Minibinder variants against acetyltransferase GCN5

The target is acetyltransferase GCN5 from Pseudomonadota.

Target sequence: MNEIAIRSTGLDDVQAVAEFHVRSWRHTYRNLAPPHAYAILDVPYRRKMWTRKLSADDRTLIVLVAETAGRIVGMGAAGGSSKPEYGGRGAIRSLYVDSDFKRRGIGRLLLSRLAIHLTNAKYRGAALSVVRENAPAIAFYRSLNGRQIGEYVDSGPVWQSHNLVFAWDDLASLVG

Starting binder sequence: REIIIPVLDEEAEETIRRLRELQERLERLGPPKGRVAVHVIWVDEDDNPGIVTVPLPDFFGERS

The predicted pose of the binder on its target:
Amino acid sequence: MNEIAIRSTGLDDVQAVAEFHVRSWRHTYRNLAPPHAYAILDVPYRRKMWTRKLSADDRTLIVLVAETAGRIVGMGAAGGSSKPEYGGRGAIRSLYVDSDFKRRGIGRLLLSRLAIHLTNAKYRGAALSVVRENAPAIAFYRSLNGRQIGEYVDSGPVWQSHNLVFAWDDLASLVG
Amino acid sequence: REIIIPVLDEEAEETIRRLRELQERLERLGPPKGRVAVHVIWVDEDDNPGIVTVPLPDFFGERS
Repeated sequence: MNEIAIRSTGLDDVQAVAEFHVRSWRHTYRNLAPPHAYAILDVPYRRKMWTRKLSADDRTLIVLVAETAGRIVGMGAAGGSSKPEYGGRGAIRSLYVDSDFKRRGIGRLLLSRLAIHLTNAKYRGAALSVVRENAPAIAFYRSLNGRQIGEYVDSGPVWQSHNLVFAWDDLASLVG
Repeated sequence: REIIIPVLDEEAEETIRRLRELQERLERLGPPKGRVAVHVIWVDEDDNPGIVTVPLPDFFGERS
């Protein structure tokens, strides 16, 4: 079997990252997001987003992919956040693993590498948001000793998401 | 009628603010012929989707 490799990404990876991100987002939110969001939050939208983020001079940002046989099967990002709910912790974002490759430790491996990056960027902890309906992700974060530190609701007239905030205040525990 | 405006996360607050200001100005002009639903759609930095709809008075459309 081909090994899973984790690597950082740059501007040359934006198309492949955007394609994976769209598939993963649509799968995750398939029963939650309003229908026209799928049509608008597409590959061109994600290309624009990642091009902008990866072109910015933001030394706190890292975007990782997990690959096997030249195929992206996972991704994750980390960096700074101004969200008050994160309490100055580094943020973990956009963590997805291809459904056909789950239960192979890819999510834990991505989190470990993101935690190393946050440690090198001088953060003492990490935080992330997860919609409360994503029970598999919540169970995963709890299995890694993630602690719920708060919650918030994103307001909107059509769709509201209720988000739980998970945190780790010992980044070494994610590395191990 | 509907208009959909996809924006980046950092653009969403300002876009919504400008639309609501326009809504308030248009509401003061008198009774409209109809309304246009303007949907501002984005994802935040945690990939949580956001949608805000601002109904704008339409003085130029046809009522049906």

All structures and binding effects here are computed predictions that still need testing at the bench.

The first candidate carries G50K, in the binder's third strand, and scores far above the starting design. The glycine has no stable contact with the target, whereas the lysine lies against target D154 and forms a salt bridge with it. Binder P49 also gains contact with target A33 and P34. The new charge pair is the likeliest source of the gain, and this candidate becomes the current lead.

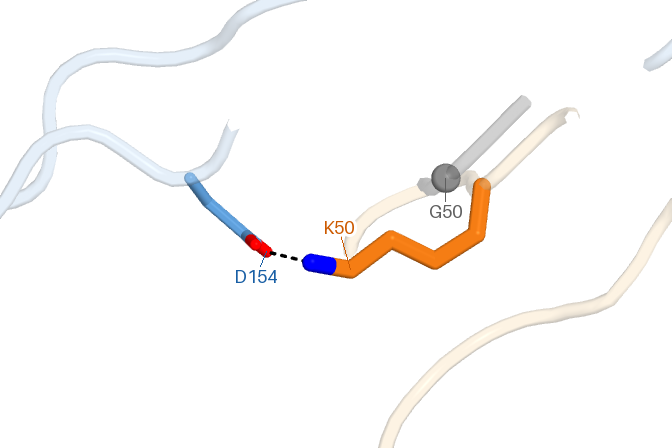
G50K beside target D154, with the old side chain in gray, the new one in orange and target residues in blue. The close-ups each come from a single predicted structure, whose polar contacts are dashed; the discussion ignores those that don't recur across predictions.

D47S, in the same strand, brings a large predicted loss. The aspartate hydrogen-bonds to target H21 and Y96, rests against W25 and forms a salt bridge with R46. Serine still bonds to target H21 and adds S94, but gives up the Y96 hydrogen bond and the salt bridge. A short, neutral side chain seems unable to satisfy this polar pocket.

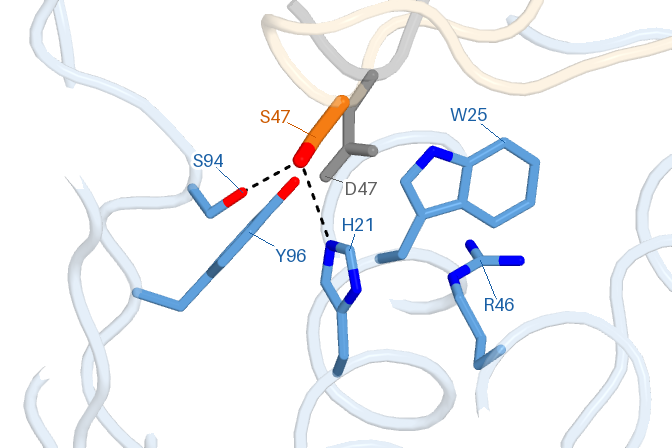
D47S among target H21, W25, R46, S94 and Y96.

With N48M, also in the third strand, predicted binding is essentially unchanged. Asparagine hydrogen-bonds to target Y29 and N163, while methionine lies along target S129, V130, V131 and N163. The added packing may roughly repay the lost hydrogen bonds. The current lead keeps N48.

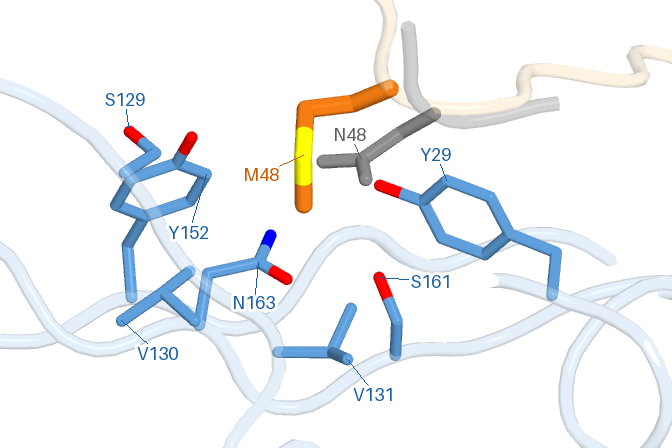
N48M with target Y29, S129, V130, V131 and N163.

The next candidate combines E2Y in the first strand, D46L in the loop between the second and third strands, and T53L in the third strand. It scores below the current lead. Binder D46 has a salt bridge to target K83 and hydrogen bonds to Y86 and Y152; leucine touches target K83, Y86 and R93 but cannot make those bonds. Binder positions 2 and 53 lose only glancing contacts. D46L is thus the plausible cause, though it is not tested alone.

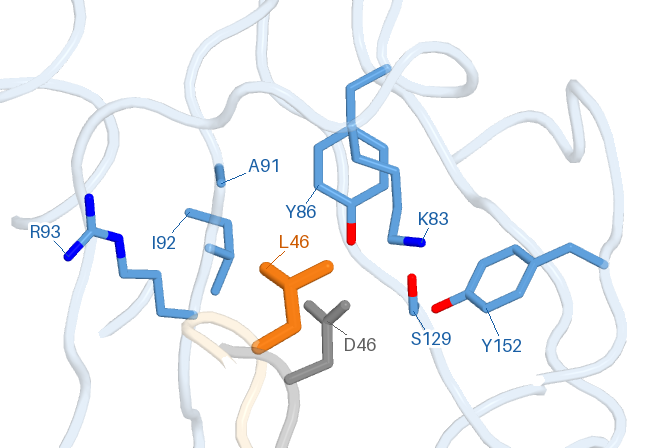
D46L with target K83, Y86, R93, S129 and Y152.

V7W, in the loop after the first strand, is predicted to be very damaging. Valine hydrogen-bonds to target Y45 through its backbone, and the variant cannot be placed reliably on the target. Since tryptophan could in principle make the same bond, its bulk may be disturbing the loop or the binder's fold.

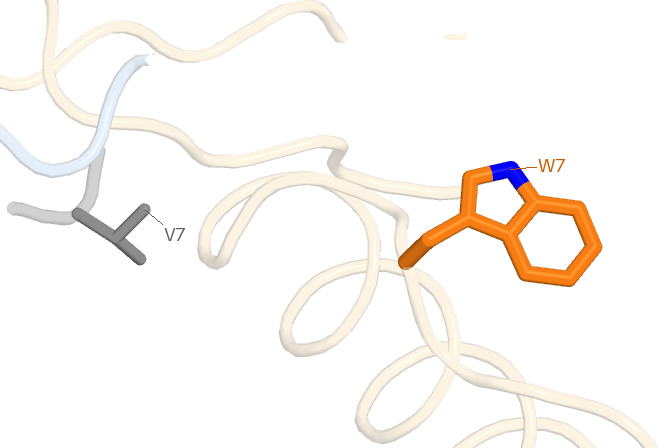
V7W, overlaid on the pose of the current lead.

Predicted binding is reduced by E10W, in the first helix. The glutamate's salt bridge to target R52 gives way to tryptophan contacts with target R52 and K53, and binder L8 loses touch with R52. This basic patch appears to prefer an opposite charge to a large ring.

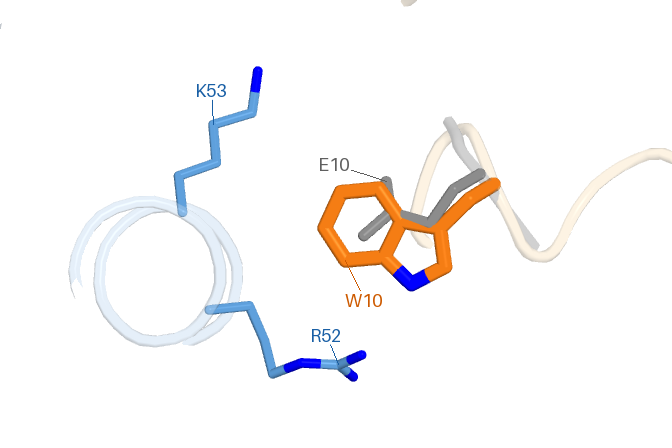
E10W beside target R52 and K53.

K50H, in the third strand, gives a predicted loss. Histidine still touches target D154, but the salt bridge is gone. Because histidine is shorter than lysine and mostly neutral, this supports the view that the charge pair is what makes K50 useful.

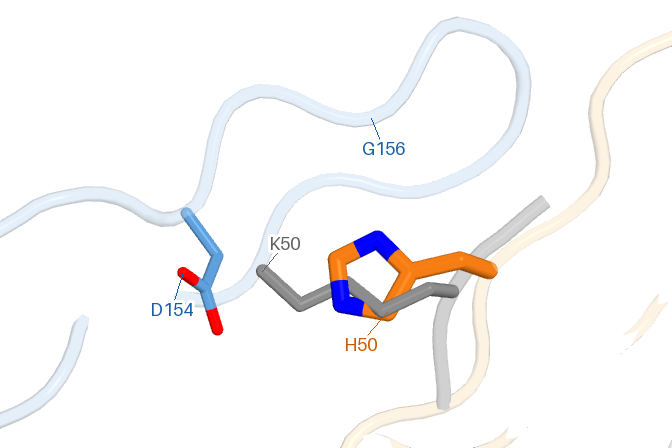
K50H near target D154 and G156.

A candidate with P6W, V43F and D47Y, one edit in each strand, scores far below the current lead. Beforehand, P6 sits against target I40 and Y45, V43 against target L41, Y45 and R46, and D47 in its polar pocket. No dependable bound structure emerges for the variant. The aromatic rings may crowd these sites, but the blame cannot be divided among them.

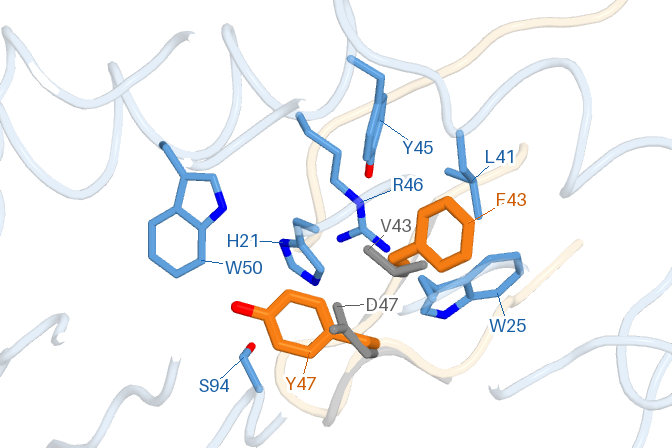
D47Y and V43F overlaid on the current lead's pose, with target H21, W25, L41, Y45 and R46.

D47N, in the third strand, sharply reduces predicted binding. Asparagine is nearly the same shape as aspartate, yet the binder no longer settles into a clear position. The amide cannot form the salt bridge to target R46, and it changes the hydrogen-bonding groups offered to target H21 and Y96. Together with D47S, this suggests that the pocket needs the carboxylate itself.

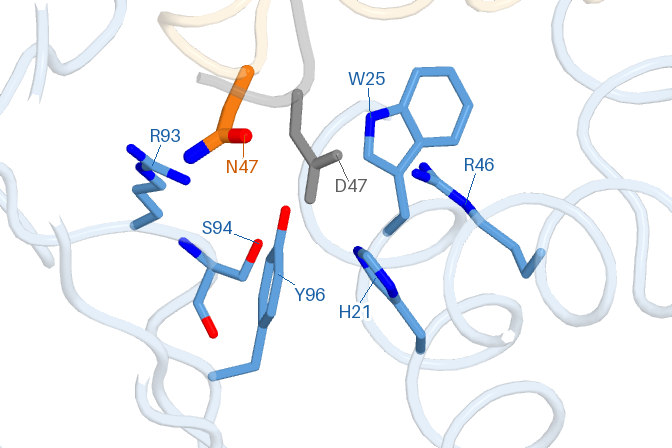
D47N overlaid on the current lead's pose, with target H21, W25, R46, S94 and Y96.

The loop edit V7K produces a large predicted loss. The variant's placement is uncertain, so the fate of the backbone bond to target Y45 is unknown. A flexible, charged residue fares as poorly as an aromatic one, which hints that compact valine helps to shape this loop.

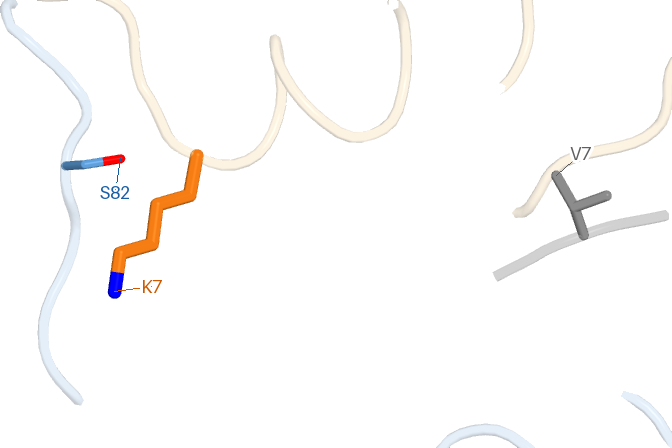
V7K overlaid on the current lead's pose, with target S82.

Together, the loop edits V7R and D46Q and the third-strand edit V52M are predicted to be highly damaging. They remove the charge that pairs with target K83 and enlarge the valines that meet target Y45 and P157. The modelled complex is too uncertain to show new contacts. Earlier results at binder position 7 make V7R a suspect, without clearing the other edits.

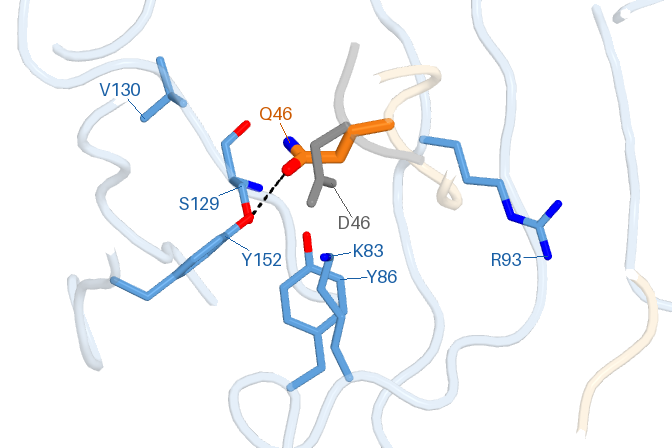
D46Q with target K83, Y86, R93, S129 and Y152.

D44K, in the second strand, scores far below the current lead. The aspartate sits near the like charge of target D154, so reversing it might look helpful, but lysine finds no lasting partner. Binder D46 also loses its hydrogen bond to target Y86, and binder P49 loses target Y29 and A33. One reading is that D44 supports the shape of the adjoining turn, and that this outweighs any repulsion.

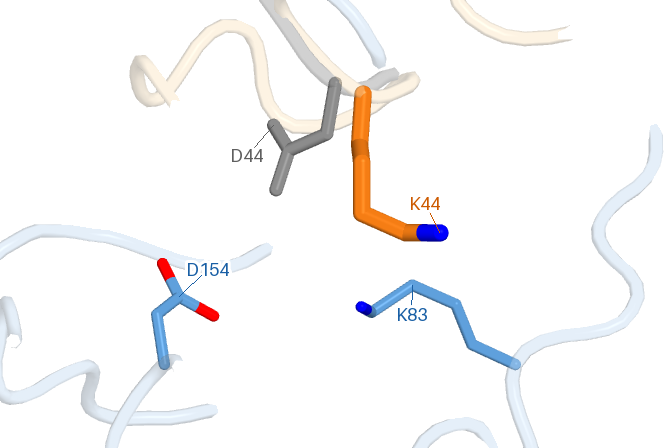
D44K with target K83 and D154.

A large predicted loss also follows V43K, in the second strand. Valine nestles against target L41, Y45 and R46 and makes a backbone hydrogen bond to Y45. With lysine, no trustworthy binding arrangement is found. A positive charge is probably costly in this largely nonpolar spot beside an arginine.

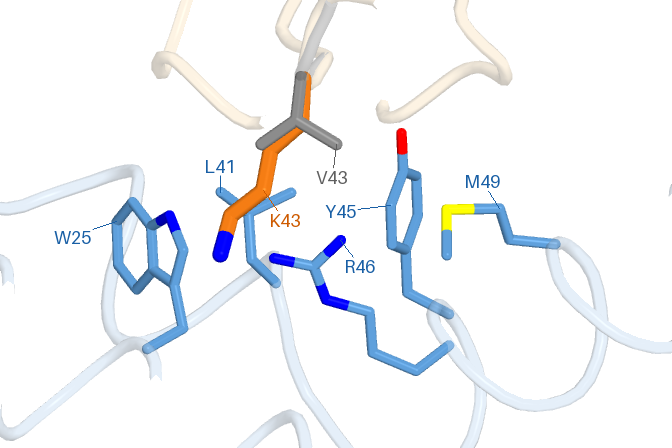
V43K overlaid on the current lead's pose, with target W25, L41, Y45, R46 and M49.

The loop edit D46E reduces predicted binding. Glutamate keeps the hydrogen bond to target Y86 and still touches K83, but loses the K83 salt bridge, the Y152 hydrogen bond and contact with S129. Binder N48 and P49 lose contacts too. The charge is the same, so the extra length seems to fit less well in this setting.

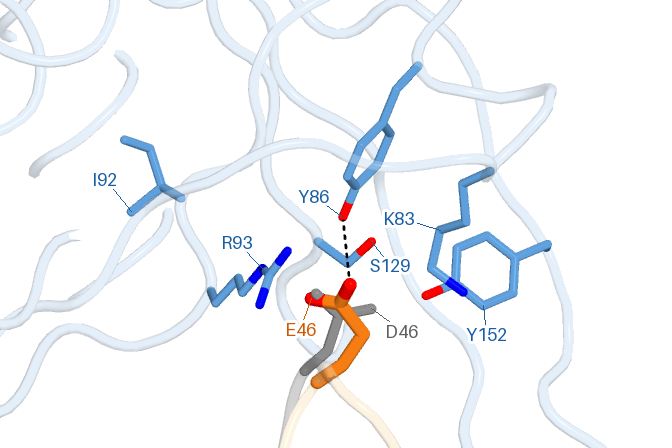
D46E with target K83, Y86, R93, S129 and Y152.

E45Q, in the same loop, scores below the current lead. Glutamate hydrogen-bonds to target S81 and leans on K83, whereas glutamine only brushes target K53, G80 and R93. Negative charge probably helps to hold the side chain among these basic residues. The current lead still carries G50K alone.

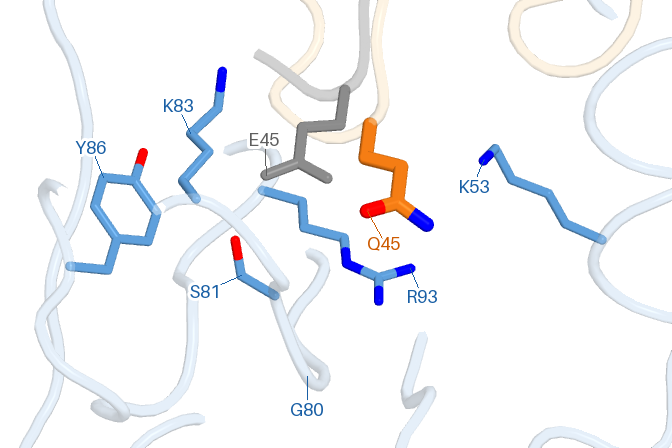
E45Q with target K53, G80, S81, K83 and R93.

I4W, in the first strand, is predicted to be advantageous. Both side chains rest on target H36 and I40, and the broader ring may cover that helical surface more fully. The contacts do not settle the reason, as the partners are the same and changes elsewhere are mixed. I4W joins G50K in the current lead.

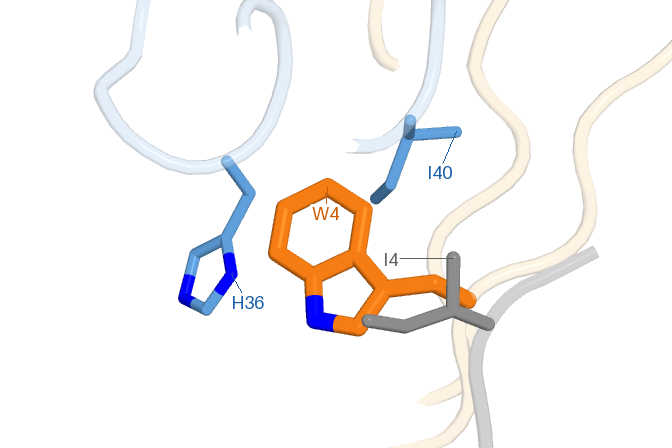
I4W beside target H36 and I40.

The next candidate has E11D in the first helix, V43L in the second strand and D46E in the following loop, and it gives a predicted gain. D11 keeps the salt bridge to target R52 but loses the one to K48. L43 retains valine's contacts with target W25 and Y45 and adds L41. E46 trades a salt bridge with target K83 for one with R93, while still bonding to Y86. Elsewhere, binder E10 and D47 lose their salt bridges, so D47's value may lie largely in its hydrogen bonds. No single edit can take the credit: D46E, unfavorable alone, may be either helped or outweighed by its new surroundings. All three edits enter the current lead.

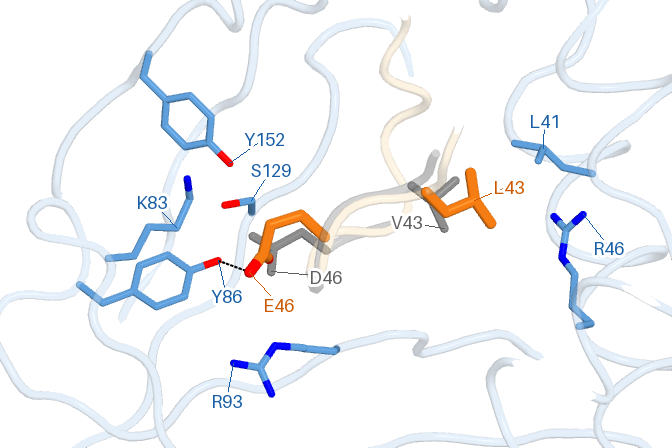
D46E and V43L with target L41, R46, K83, Y86, R93 and S129.

P49L, in the third strand, is predicted to be tolerated, scoring about level with the current lead. Leucine keeps proline's contacts with target W25, P34, A37 and W159 but loses Y29. It also gains a backbone hydrogen bond to target W159, while binder E46 loses its salt bridge to target R93. These changes may cancel out, and P49 stays.

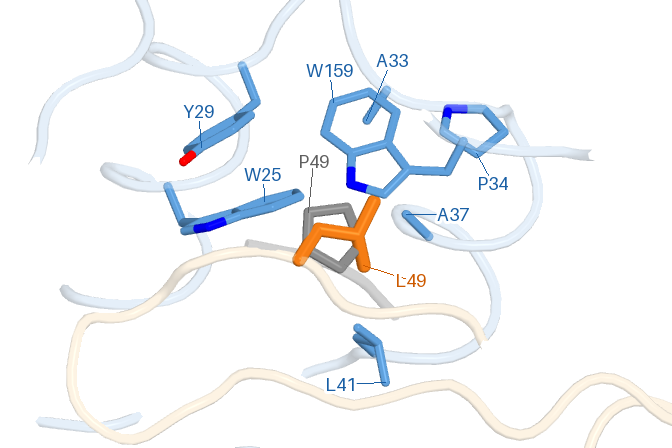
P49L among target W25, Y29, P34, A37 and W159.

Combining E2T in the first strand with I41V and W42Y in the second gives a predicted loss. Binder position 2 stays free of lasting contacts, and either ring at position 42 only grazes target L41 and Y45. The smaller V41 keeps target L41 but exchanges H36 and A37 for I40, and binder E46 loses its salt bridge to target R93. Looser packing could be responsible, though the edits are not separated. None is kept.

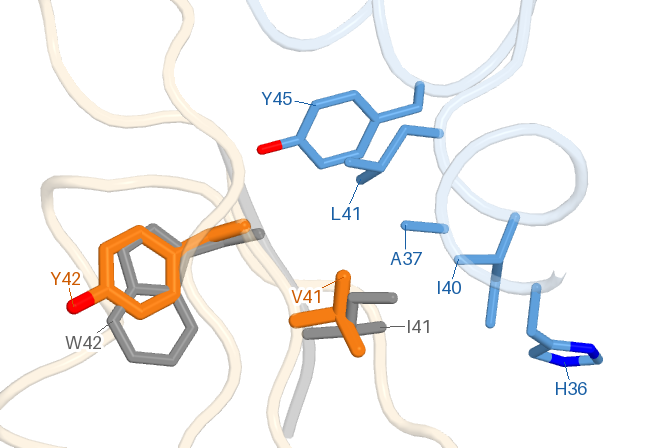
I41V and W42Y with target H36, A37, I40, L41 and Y45.

The best design overall carries I4W, E11D, V43L, D46E and G50K. It scores far above the start, and its interface is modelled with confidence.

Final binder sequence: REIWIPVLDEDAEETIRRLRELQERLERLGPPKGRVAVHVIWLDEEDNPKIVTVPLPDFFGERS

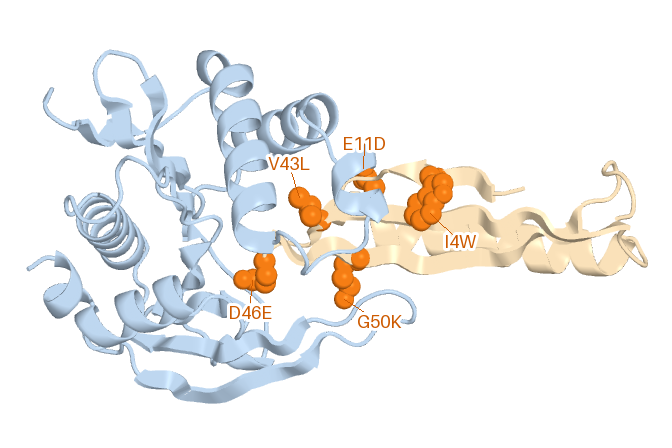
The final complex, with the target in pale blue, the binder in pale orange and side chains that differ from the start as orange spheres.

Against this target, the predictions favor an acidic turn at binder positions 44 to 47. D47 matters greatly, hydrogen-bonding to target H21, S94 and Y96 in the final model, and D44 is worth keeping despite the nearby target D154. Acids at 45 and 46 suit target K83 and R93, with the preferred length at 46 possibly depending on context. Acids in the first helix likewise suit target R52. Lysine is favored over glycine or histidine at binder position 50, although its salt bridge to target D154 does not appear in the final model.

Around that polar center, the predictions favor nonpolar contacts: tryptophan at binder position 4 against target H36 and I40, valine or leucine at 43 against target Y45, and proline or leucine at 49 against target W25 and W159. Binder P6, L8 and I41 extend this surface, and position 48 accepts asparagine or methionine. They argue against bulky or charged replacements for binder V7, lysine at 43 or 44, and removing the charge from E45 or D47, even with an amide of similar shape.